# Mutations in an antibody Fv against a DUF393 domain-containing protein

The target was a DUF393 domain-containing protein from Betaproteobacteria.

Target sequence: MSTTDTTASTVLYDGSCPLCTLEINQYKKITPDGKINWVDVSAAEFVPPMGQSKEALMQRFHVIKPNGDLVSGAAAFVHVWEQLPGWSRLASVAKFPGALDVMDFGYDKFLKIRPKIQNLFKKTPCA

Starting Fv, numbered sequentially along each chain: VH: EVQLVQSGAEVKKPGESLKISCKGSGYTGDIILIGWVRQMPGKGLEWMGIIIVDDSDTRYSPSFQGQVTISADKSITTAYLQWSSLKASDTAMYYCARINFLGMEMYWGQGTLVTVSS VL: DIVMTQTPLSSPVTLGQPASISCRSSQSLVRFDGRILLSWLQQRPGQPPRLLIYDASKRASGVPDRFSGSGAGTDFTLKISRVEAEDVGVYYCMQLLQNPLTFGGGTKVEIK

Backbone model:
Amino acid sequence: MSTTDTTASTVLYDGSCPLCTLEINQYKKITPDGKINWVDVSAAEFVPPMGQSKEALMQRFHVIKPNGDLVSGAAAFVHVWEQLPGWSRLASVAKFPGALDVMDFGYDKFLKIRPKIQNLFKKTPCA
Amino acid sequence: EVQLVQSGAEVKKPGESLKISCKGSGYTGDIILIGWVRQMPGKGLEWMGIIIVDDSDTRYSPSFQGQVTISADKSITTAYLQWSSLKASDTAMYYCARINFLGMEMYWGQGTLVTVSS
Amino acid sequence: DIVMTQTPLSSPVTLGQPASISCRSSQSLVRFDGRILLSWLQQRPGQPPRLLIYDASKRASGVPDRFSGSGAGTDFTLKISRVEAEDVGVYYCMQLLQNPLTFGGGTKVEIK
């Protein structure tokens, strides 16, 4: 009988995206060890569960909750923020009625212009 | 609580079209996977395919590819299974199931009995 | 496709006695996060299936502790420690590792 019920959330991120990687590295620095599992969905060994495409998972920020549900967009960011020291107050703003919808609208707009922004700054060094 | 309610039983003749539904409620999480399962009389379970309700990304089992259409309407959290031309061999019980992303939670509809006879 | 093979096809059991059902997959069911994507389902007569065991060994919510799952790799077992009348039905293993999702052929548990 297995004893390995993890309570850790899993963050799915695009390691091939320089902007995404920078953000994730900042979260990793402040996250207590073992609190969050960080999975690079662009890695060759990653196999999406349940028929999900790699491309779909790479198009938005996704988090797998401990109960096995997948969330994306603003709800995923809020879920991460609730677990970061000092960021939980920012997550509380998302509890207002309609806040997640506004945040998702802004996030969706950002996603549409992100390729153009990255093209403009392609010469910027990235480690 | 997650609940899946399917449309009622159907009696059809070969060659007729049919669309059955699976309406869900009580979901936790943004990405909803609904699968369709066939159980022929006295037989085991057969996975027909899945749909991600949000973007209608659909994956069929090979034996059902081209035989049925799985679709969804995200505005009412409903998945559909449809045939353009029923055969007598389509007589079966059809279940929808919601399986969360990691497969830790699973919920089933009550089933829709489809009877196809001339 | 991952082939799931169940044995036995039928398991007549005296009330209060144990039952054991085997399932074998054609390939390993371990996912990228180390979890084993093997589930056991119960289908009572006239009812839809329900989840009993996920991740090979973990009981779903509301499932009595007389149900237990074990196994790793490709060989899996469902055990019912003391069969009760309500346990009559067909039991299926199911892999959730890759599409198409696939079921074992089923094992009928009945009271003799």

Every structure and outcome described here was computed, and none came from a measurement.

## Step 1: heavy-chain D57N and R98E, light-chain Y54F

Heavy-chain D57N and R98E with light-chain Y54F ranked far worse than the starting Fv, which remained the parent sequence. Heavy-chain Arg98, in CDR-H3, had formed a salt bridge with target Asp69, while the other two residues had no stable target contact. The mutant could not be placed reliably on the target. Repulsion between the new glutamate and target Asp69 was a plausible cause, though R98E was not tested alone.

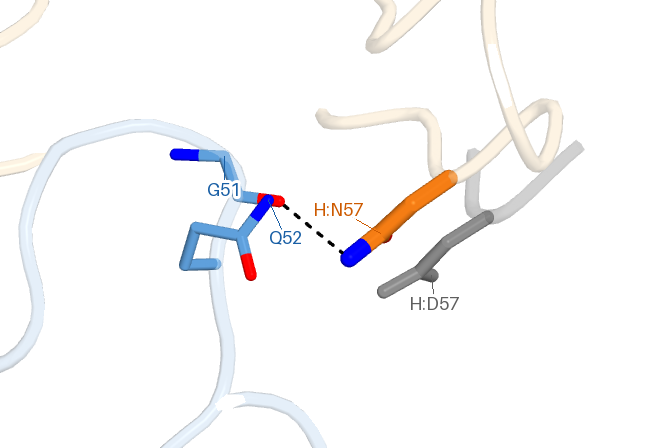
Heavy-chain D57N near target Gly51 and Gln52, with the old side chain in gray, the new one in orange and target residues in blue. Dashes in these pictures mark polar contacts in a single prediction; the text counts only contacts that most of the models share.

## Step 2: heavy-chain G29R and M104R, light-chain K58N

Predicted binding was about the same with heavy-chain G29R and M104R plus light-chain K58N, and none was kept. In CDR-H1, Gly29 had only grazed the target, whereas Arg29 lay against target Ala75 and Leu100 and formed salt bridges with Asp101 and Asp104. Heavy-chain Arg104 kept the methionine's contact with target Asn67 and added a hydrogen bond to the backbone of target Pro66. Light-chain position 58 stayed out of contact.

Heavy-chain Asp30 gained a salt bridge with target Lys65, but lost its hydrogen bond to target Ser72 and approached the like-charged Asp69. These costs may have offset the gains.

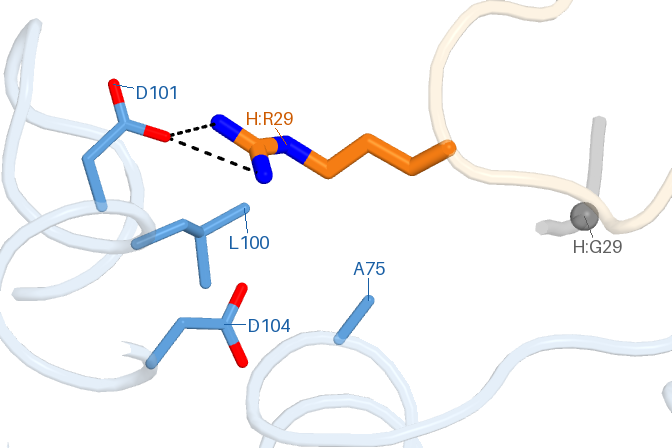
Heavy-chain G29R with target Ala75, Leu100, Asp101 and Asp104, the old binder overlaid on the new pose.

## Step 3: heavy-chain N100H and L102R

Together, heavy-chain N100H and L102R were predicted to be very harmful and were dropped. In CDR-H3, Asn100 had hydrogen-bonded to target Asp69 and the backbone of Asn67. Heavy-chain Leu102 had rested against target Ile64 and shared a backbone hydrogen bond with Gly68. No dependable complex emerged for the mutant. A ring might have disturbed the polar contacts, or a charge the nonpolar one, and this step could not separate the two.

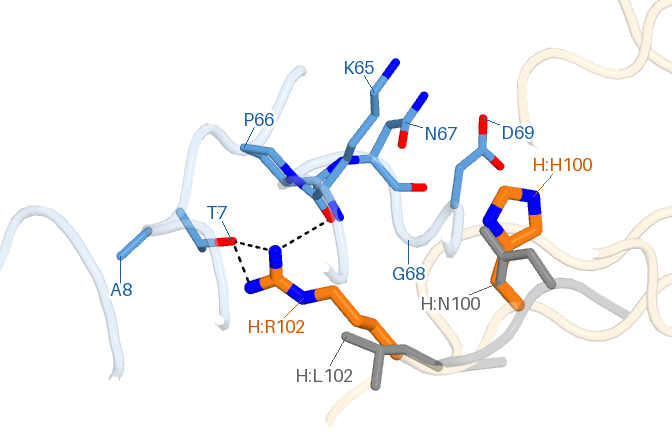
Heavy-chain L102R and N100H with target Thr7, Ala8 and Lys65 through Asp69.

## Step 4: heavy-chain G29R, I52F and F101T

The variant with heavy-chain G29R, I52F and F101T was predicted to bind far more weakly, so the parent sequence stood. Heavy-chain Gly29 and Ile52 had made only marginal contact, but Phe101 of CDR-H3 had nestled among target Pro49, Gln52, Ile64 and Leu70. The mutant's position on the target was uncertain. A small, polar threonine would probably fill that mostly hydrophobic site poorly, although extra bulk at heavy-chain position 52 could also have contributed.

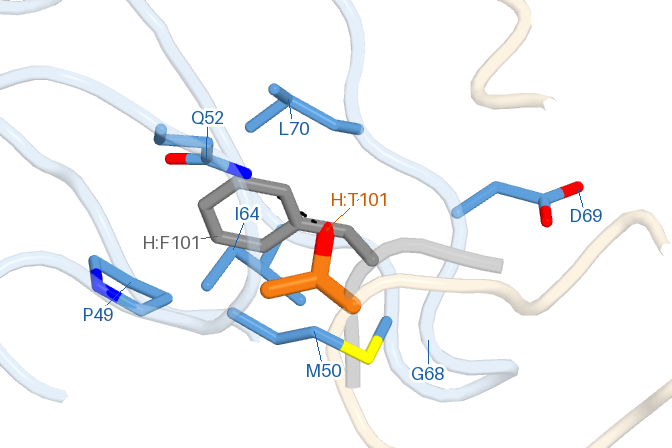
Heavy-chain F101T among target residues including Pro49, Gln52, Ile64 and Leu70.

## Step 5: heavy-chain G29H

Heavy-chain G29H ranked about level with the parent sequence and was not kept. Unlike glycine, histidine reached target Leu100, but it formed no salt bridge. Heavy-chain Asp30 again lost its bond to target Ser72 and drew near Asp69, perhaps cancelling a small gain in packing.

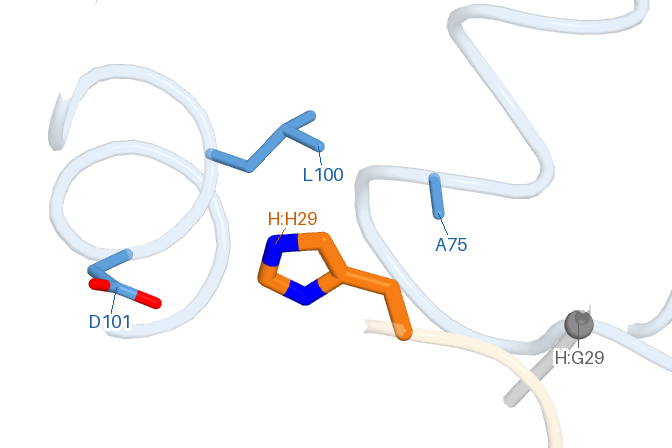
Heavy-chain G29H with target Ala75, Leu100 and Asp101, the old binder overlaid on the new pose.

## Step 6: heavy-chain G29R

On its own, heavy-chain G29R left predicted binding essentially unchanged and was not adopted. Arginine again met target Ala75 and Leu100 and paired with Asp101 and Asp104, all beyond the glycine's reach. Heavy-chain Asp30 once more gave up target Ser72 and sat close to Asp69. Exposed salt bridges often yield little because both charges must shed water, which may also have applied here.

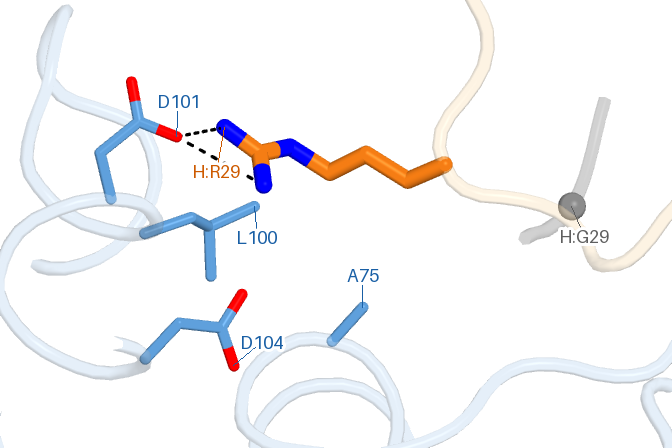
Heavy-chain G29R beside target Ala75, Leu100, Asp101 and Asp104, with the old binder superimposed on the new pose.

## Step 7: heavy-chain M104S

Heavy-chain M104S was predicted to be harmless but brought no gain, and the parent sequence stayed. Met104 of CDR-H3 had leaned on target Asn67, which serine hardly reached. Hydrogen bonds from heavy-chain Arg59 to target Gly51 and from heavy-chain Asn100 to target Asp69 also disappeared, as did the contact of heavy-chain Phe101 with target Pro49. The contacts did not explain why these losses were tolerated.

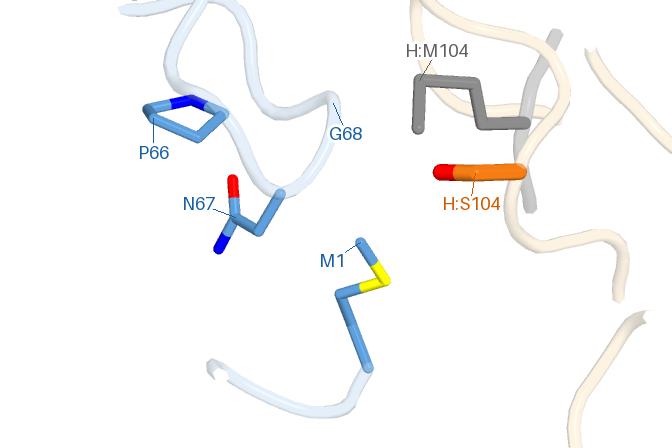
Heavy-chain M104S with target Met1, Pro66, Asn67 and Gly68.

## Step 8: heavy-chain D30L

The ranking hardly moved with heavy-chain D30L, which was set aside. Asp30 of CDR-H1 had touched target Val71 and hydrogen-bonded to the backbones of Leu70 and Ser72. Leucine lost those bonds and lay against target Asp69 and Val71, while heavy-chain Ile31 gained contact with target Ser72. Packing may have compensated for the missing polar contacts.

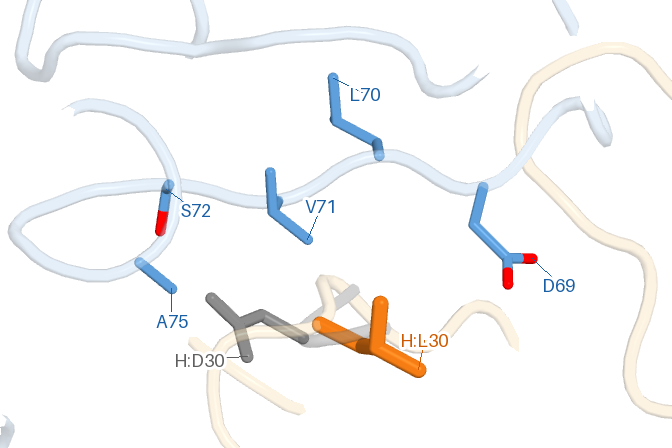
Heavy-chain D30L with target Asp69 through Ser72 and Ala75.

## Step 9: heavy-chain F101R, light-chain F32V

Predicted binding was far weaker with heavy-chain F101R and light-chain F32V, and both were discarded. The pair removed the heavy-chain ring that met target Pro49, Ile64 and Leu70, along with the CDR-L1 ring that met target Phe46. The mutant had no trustworthy modelled position. A charge in the hydrophobic site seemed a likely penalty, but either mutation could have been responsible.

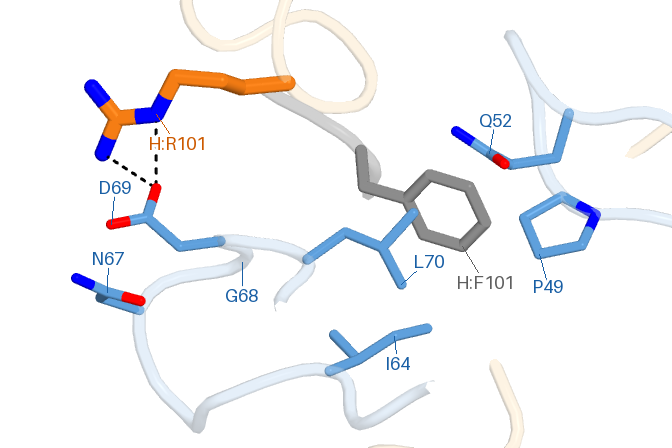
Heavy-chain F101R among target residues including Pro49, Gln52, Ile64 and Leu70.

## Step 10: heavy-chain G29R and I52T

Heavy-chain G29R with I52T ranked better and became the parent sequence. Heavy-chain Arg29 made the same contacts as in step 6. In CDR-H2, Ile52 had only brushed target Gln52, whereas threonine, with its hydroxyl, hydrogen-bonded to it. Since G29R alone had been neutral, the gain pointed to I52T, either by itself or in concert with the arginine.

Heavy-chain Asp30 exchanged its bond to target Ser72 for a salt bridge with Lys65 and moved near Asp69. Heavy-chain Arg98 lost its salt bridge with target Asp69, suggesting that this pairing was dispensable.

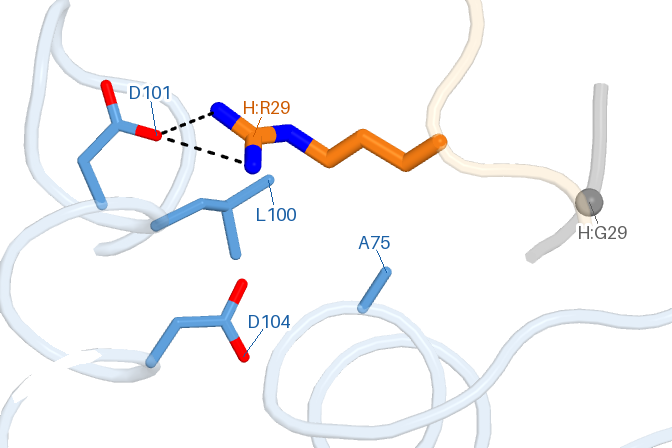
Heavy-chain G29R with target Ala75, Leu100, Asp101 and Asp104, the old binder overlaid on the new pose.

## Step 11: heavy-chain F101Y and M104R

Heavy-chain F101Y and M104R were predicted to be neutral together and were not carried forward. Tyrosine preserved most of the phenylalanine's contacts, including the backbone bond to target Gly68, but lost one with target Leu57 that the new parent sequence had made. Heavy-chain Arg104 traded contact with target Asn67 for a hydrogen bond to the Pro66 backbone. The hydrophobic site appeared to accept another aromatic ring of similar size.

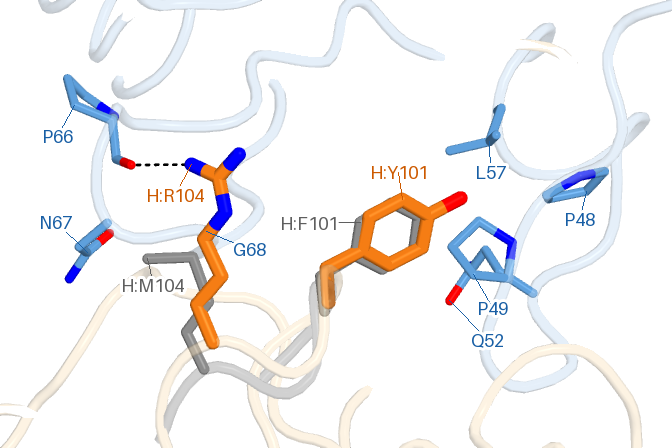
Heavy-chain F101Y and M104R with target residues including Pro49, Gln52, Leu57, Pro66 and Asn67.

## Step 12: heavy-chain L102K

The single mutation heavy-chain L102K ranked far worse, and leucine was retained. Leucine had fitted against target Ile64 and Gly68, while the lysine variant yielded no reliable complex. This suggested that a positive charge suited that nonpolar contact poorly, consistent with the arginine at the same position in step 3.

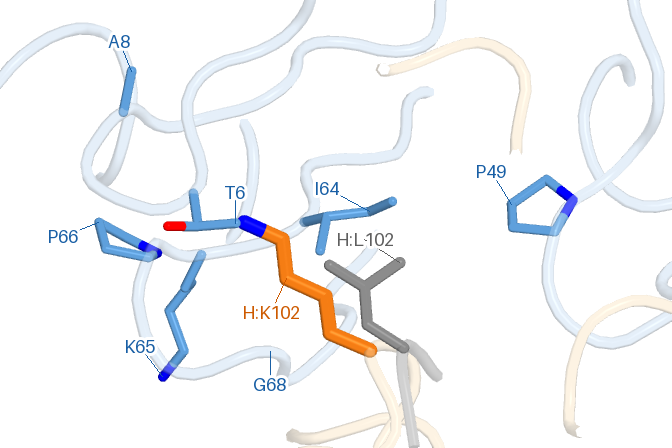
Heavy-chain L102K with target residues including Ile64, Lys65, Pro66 and Gly68.

## Step 13: light-chain D33F

With light-chain D33F, the Fv was predicted to bind more tightly and became the parent sequence. Asp33 of CDR-L1 had only skimmed target Met1 and Thr3, whereas phenylalanine settled against target Val39. Light-chain Phe32 gained contacts with target Pro49 and Ile64, and heavy-chain Leu33 with target Gln52. Broader hydrophobic packing by CDR-L1 probably accounted for the improvement.

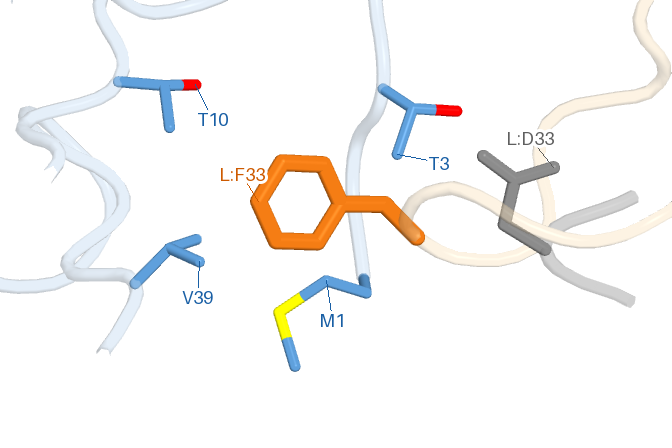
Light-chain D33F with target Met1, Thr3, Thr10 and Val39.

## Step 14: heavy-chain L33Y, light-chain R31L and F33D

Heavy-chain L33Y with light-chain R31L and F33D was predicted to be helpful, and all three entered the parent sequence. In CDR-H1, Leu33 had contacted target Gln52, and the larger tyrosine reached Met50 as well. Light-chain Arg31 had touched target Val47, whereas leucine lay against target Pro49, a fitting nonpolar partner.

Light-chain F33D reversed step 13 and left that position without a stable contact. However, light-chain Phe32 took over target Val39 while leaving Pro49 and Ile64, which may have made the neighbouring ring unnecessary. Heavy-chain Phe101 lost contact with target Gln52. The gain could not be assigned to any one mutation.

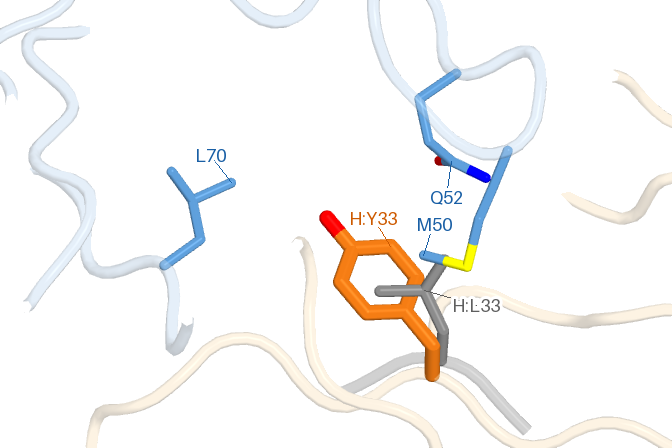
Heavy-chain L33Y with target Met50, Gln52 and Leu70.

## Step 15: heavy-chain E105I

Heavy-chain E105I made no clear difference to predicted binding and was not kept. Glu105 of CDR-H3 had sat near the like-charged target Asp69. Isoleucine removed that pairing and touched target Asn67, so the level outcome suggested that any repulsion had been mild.

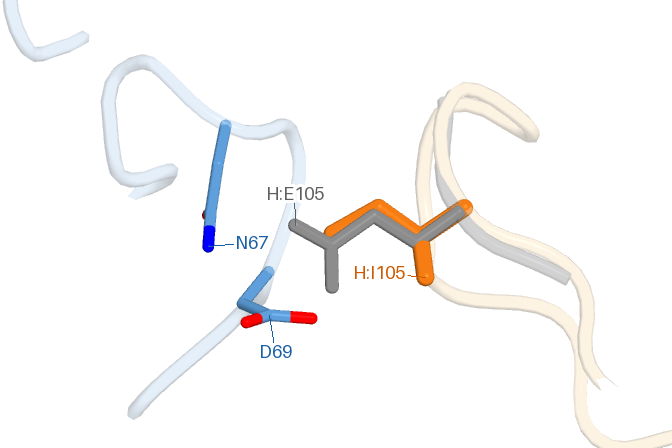
Heavy-chain E105I with target Asn67 and Asp69.

## Step 16: heavy-chain Y33T and F101L, light-chain L97F

The combination of heavy-chain Y33T and F101L with light-chain L97F ranked far worse and was rejected. Heavy-chain Thr33 lost target Met50 and scarcely reached Gln52. Heavy-chain Leu101 stayed in the hydrophobic site but no longer met target Leu57. In CDR-L3, Leu97 had made backbone hydrogen bonds with target Met50 and Gly51, whereas phenylalanine only grazed that loop.

Heavy-chain Thr52 and Leu102 lost their hydrogen bonds to target Gln52 and Gly68, respectively, and light-chain Leu37 left target Pro49. New contacts from light-chain Phe32 and Leu96 apparently did not compensate.

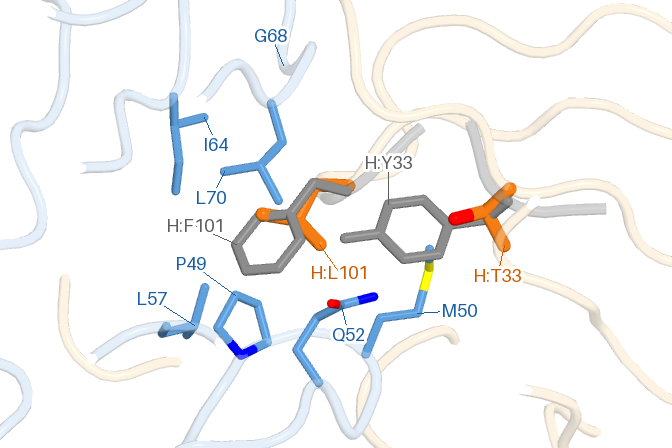
Heavy-chain F101L and Y33T with target residues including Pro49, Met50, Gln52, Leu57 and Ile64.

## Step 17: heavy-chain Y33W and F101L, light-chain L97F

Heavy-chain Y33W and F101L with light-chain L97F gave far weaker predicted binding, leaving the parent sequence unchanged. Tryptophan kept the tyrosine's contacts and added target Leu70. Heavy-chain Leu101 again missed target Leu57, and light-chain Phe97 kept the backbone bond to target Met50 but not Gly51. Heavy-chain Thr52 and Leu102 and light-chain Leu37 lost the same contacts as in step 16.

Because the drop occurred with either a small or a large residue at heavy-chain position 33, the shared F101L and L97F were the likelier causes, though neither was isolated.

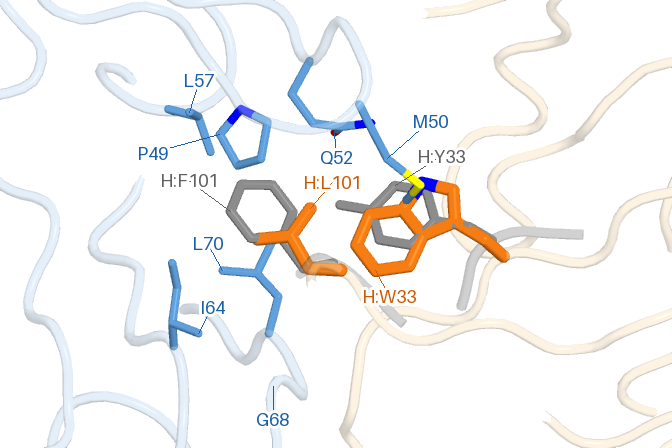
Heavy-chain F101L and Y33W with target residues including Met50, Gln52, Leu57, Ile64 and Leu70.

## The resulting design

The best design was the step 14 variant, which ranked far better than the start. It carried heavy-chain G29R, L33Y and I52T and light-chain R31L.

Final sequence: VH: EVQLVQSGAEVKKPGESLKISCKGSGYTRDIIYIGWVRQMPGKGLEWMGIITVDDSDTRYSPSFQGQVTISADKSITTAYLQWSSLKASDTAMYYCARINFLGMEMYWGQGTLVTVSS VL: DIVMTQTPLSSPVTLGQPASISCRSSQSLVLFDGRILLSWLQQRPGQPPRLLIYDASKRASGVPDRFSGSGAGTDFTLKISRVEAEDVGVYYCMQLLQNPLTFGGGTKVEIK

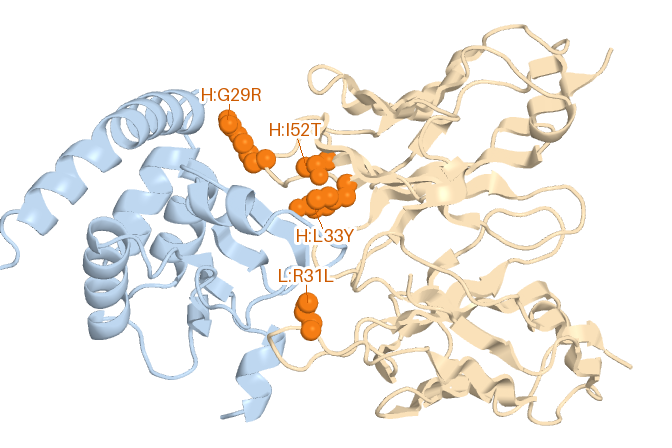
The whole final complex, with the target in pale blue, the binder in pale orange and side chains that differ from the start as orange spheres.

## What the predictions favored

The modelled interface centred on CDR-H3. The predictions favored an aromatic ring at heavy-chain position 101, facing target Pro49, Leu57, Ile64 and Leu70, and a nonpolar leucine at heavy-chain position 102. Both residues made backbone bonds to target Gly68, beside the hydrogen bonds from heavy-chain Asn100 to target Asn67 and Asp69.

Around the target loop from Pro49 to Gln52, they favored a small hydrogen-bonding threonine at heavy-chain position 52 and, as a combination, heavy-chain Tyr33 with light-chain Leu31. Light-chain Leu96 and Leu97 held that loop through their backbones. A CDR-L1 phenylalanine on target Val39 accompanied both later gains. Heavy-chain Arg29 complemented target Asp101 and Asp104 but gave no gain alone, and heavy-chain positions 30, 104 and 105 tolerated the substitutions tried.

The clearest thing to avoid was a positive charge at heavy-chain position 102. Non-aromatic residues at heavy-chain position 101, glutamate at heavy-chain position 98 and phenylalanine at light-chain position 97 were also disfavored, although each was tested only alongside other mutations.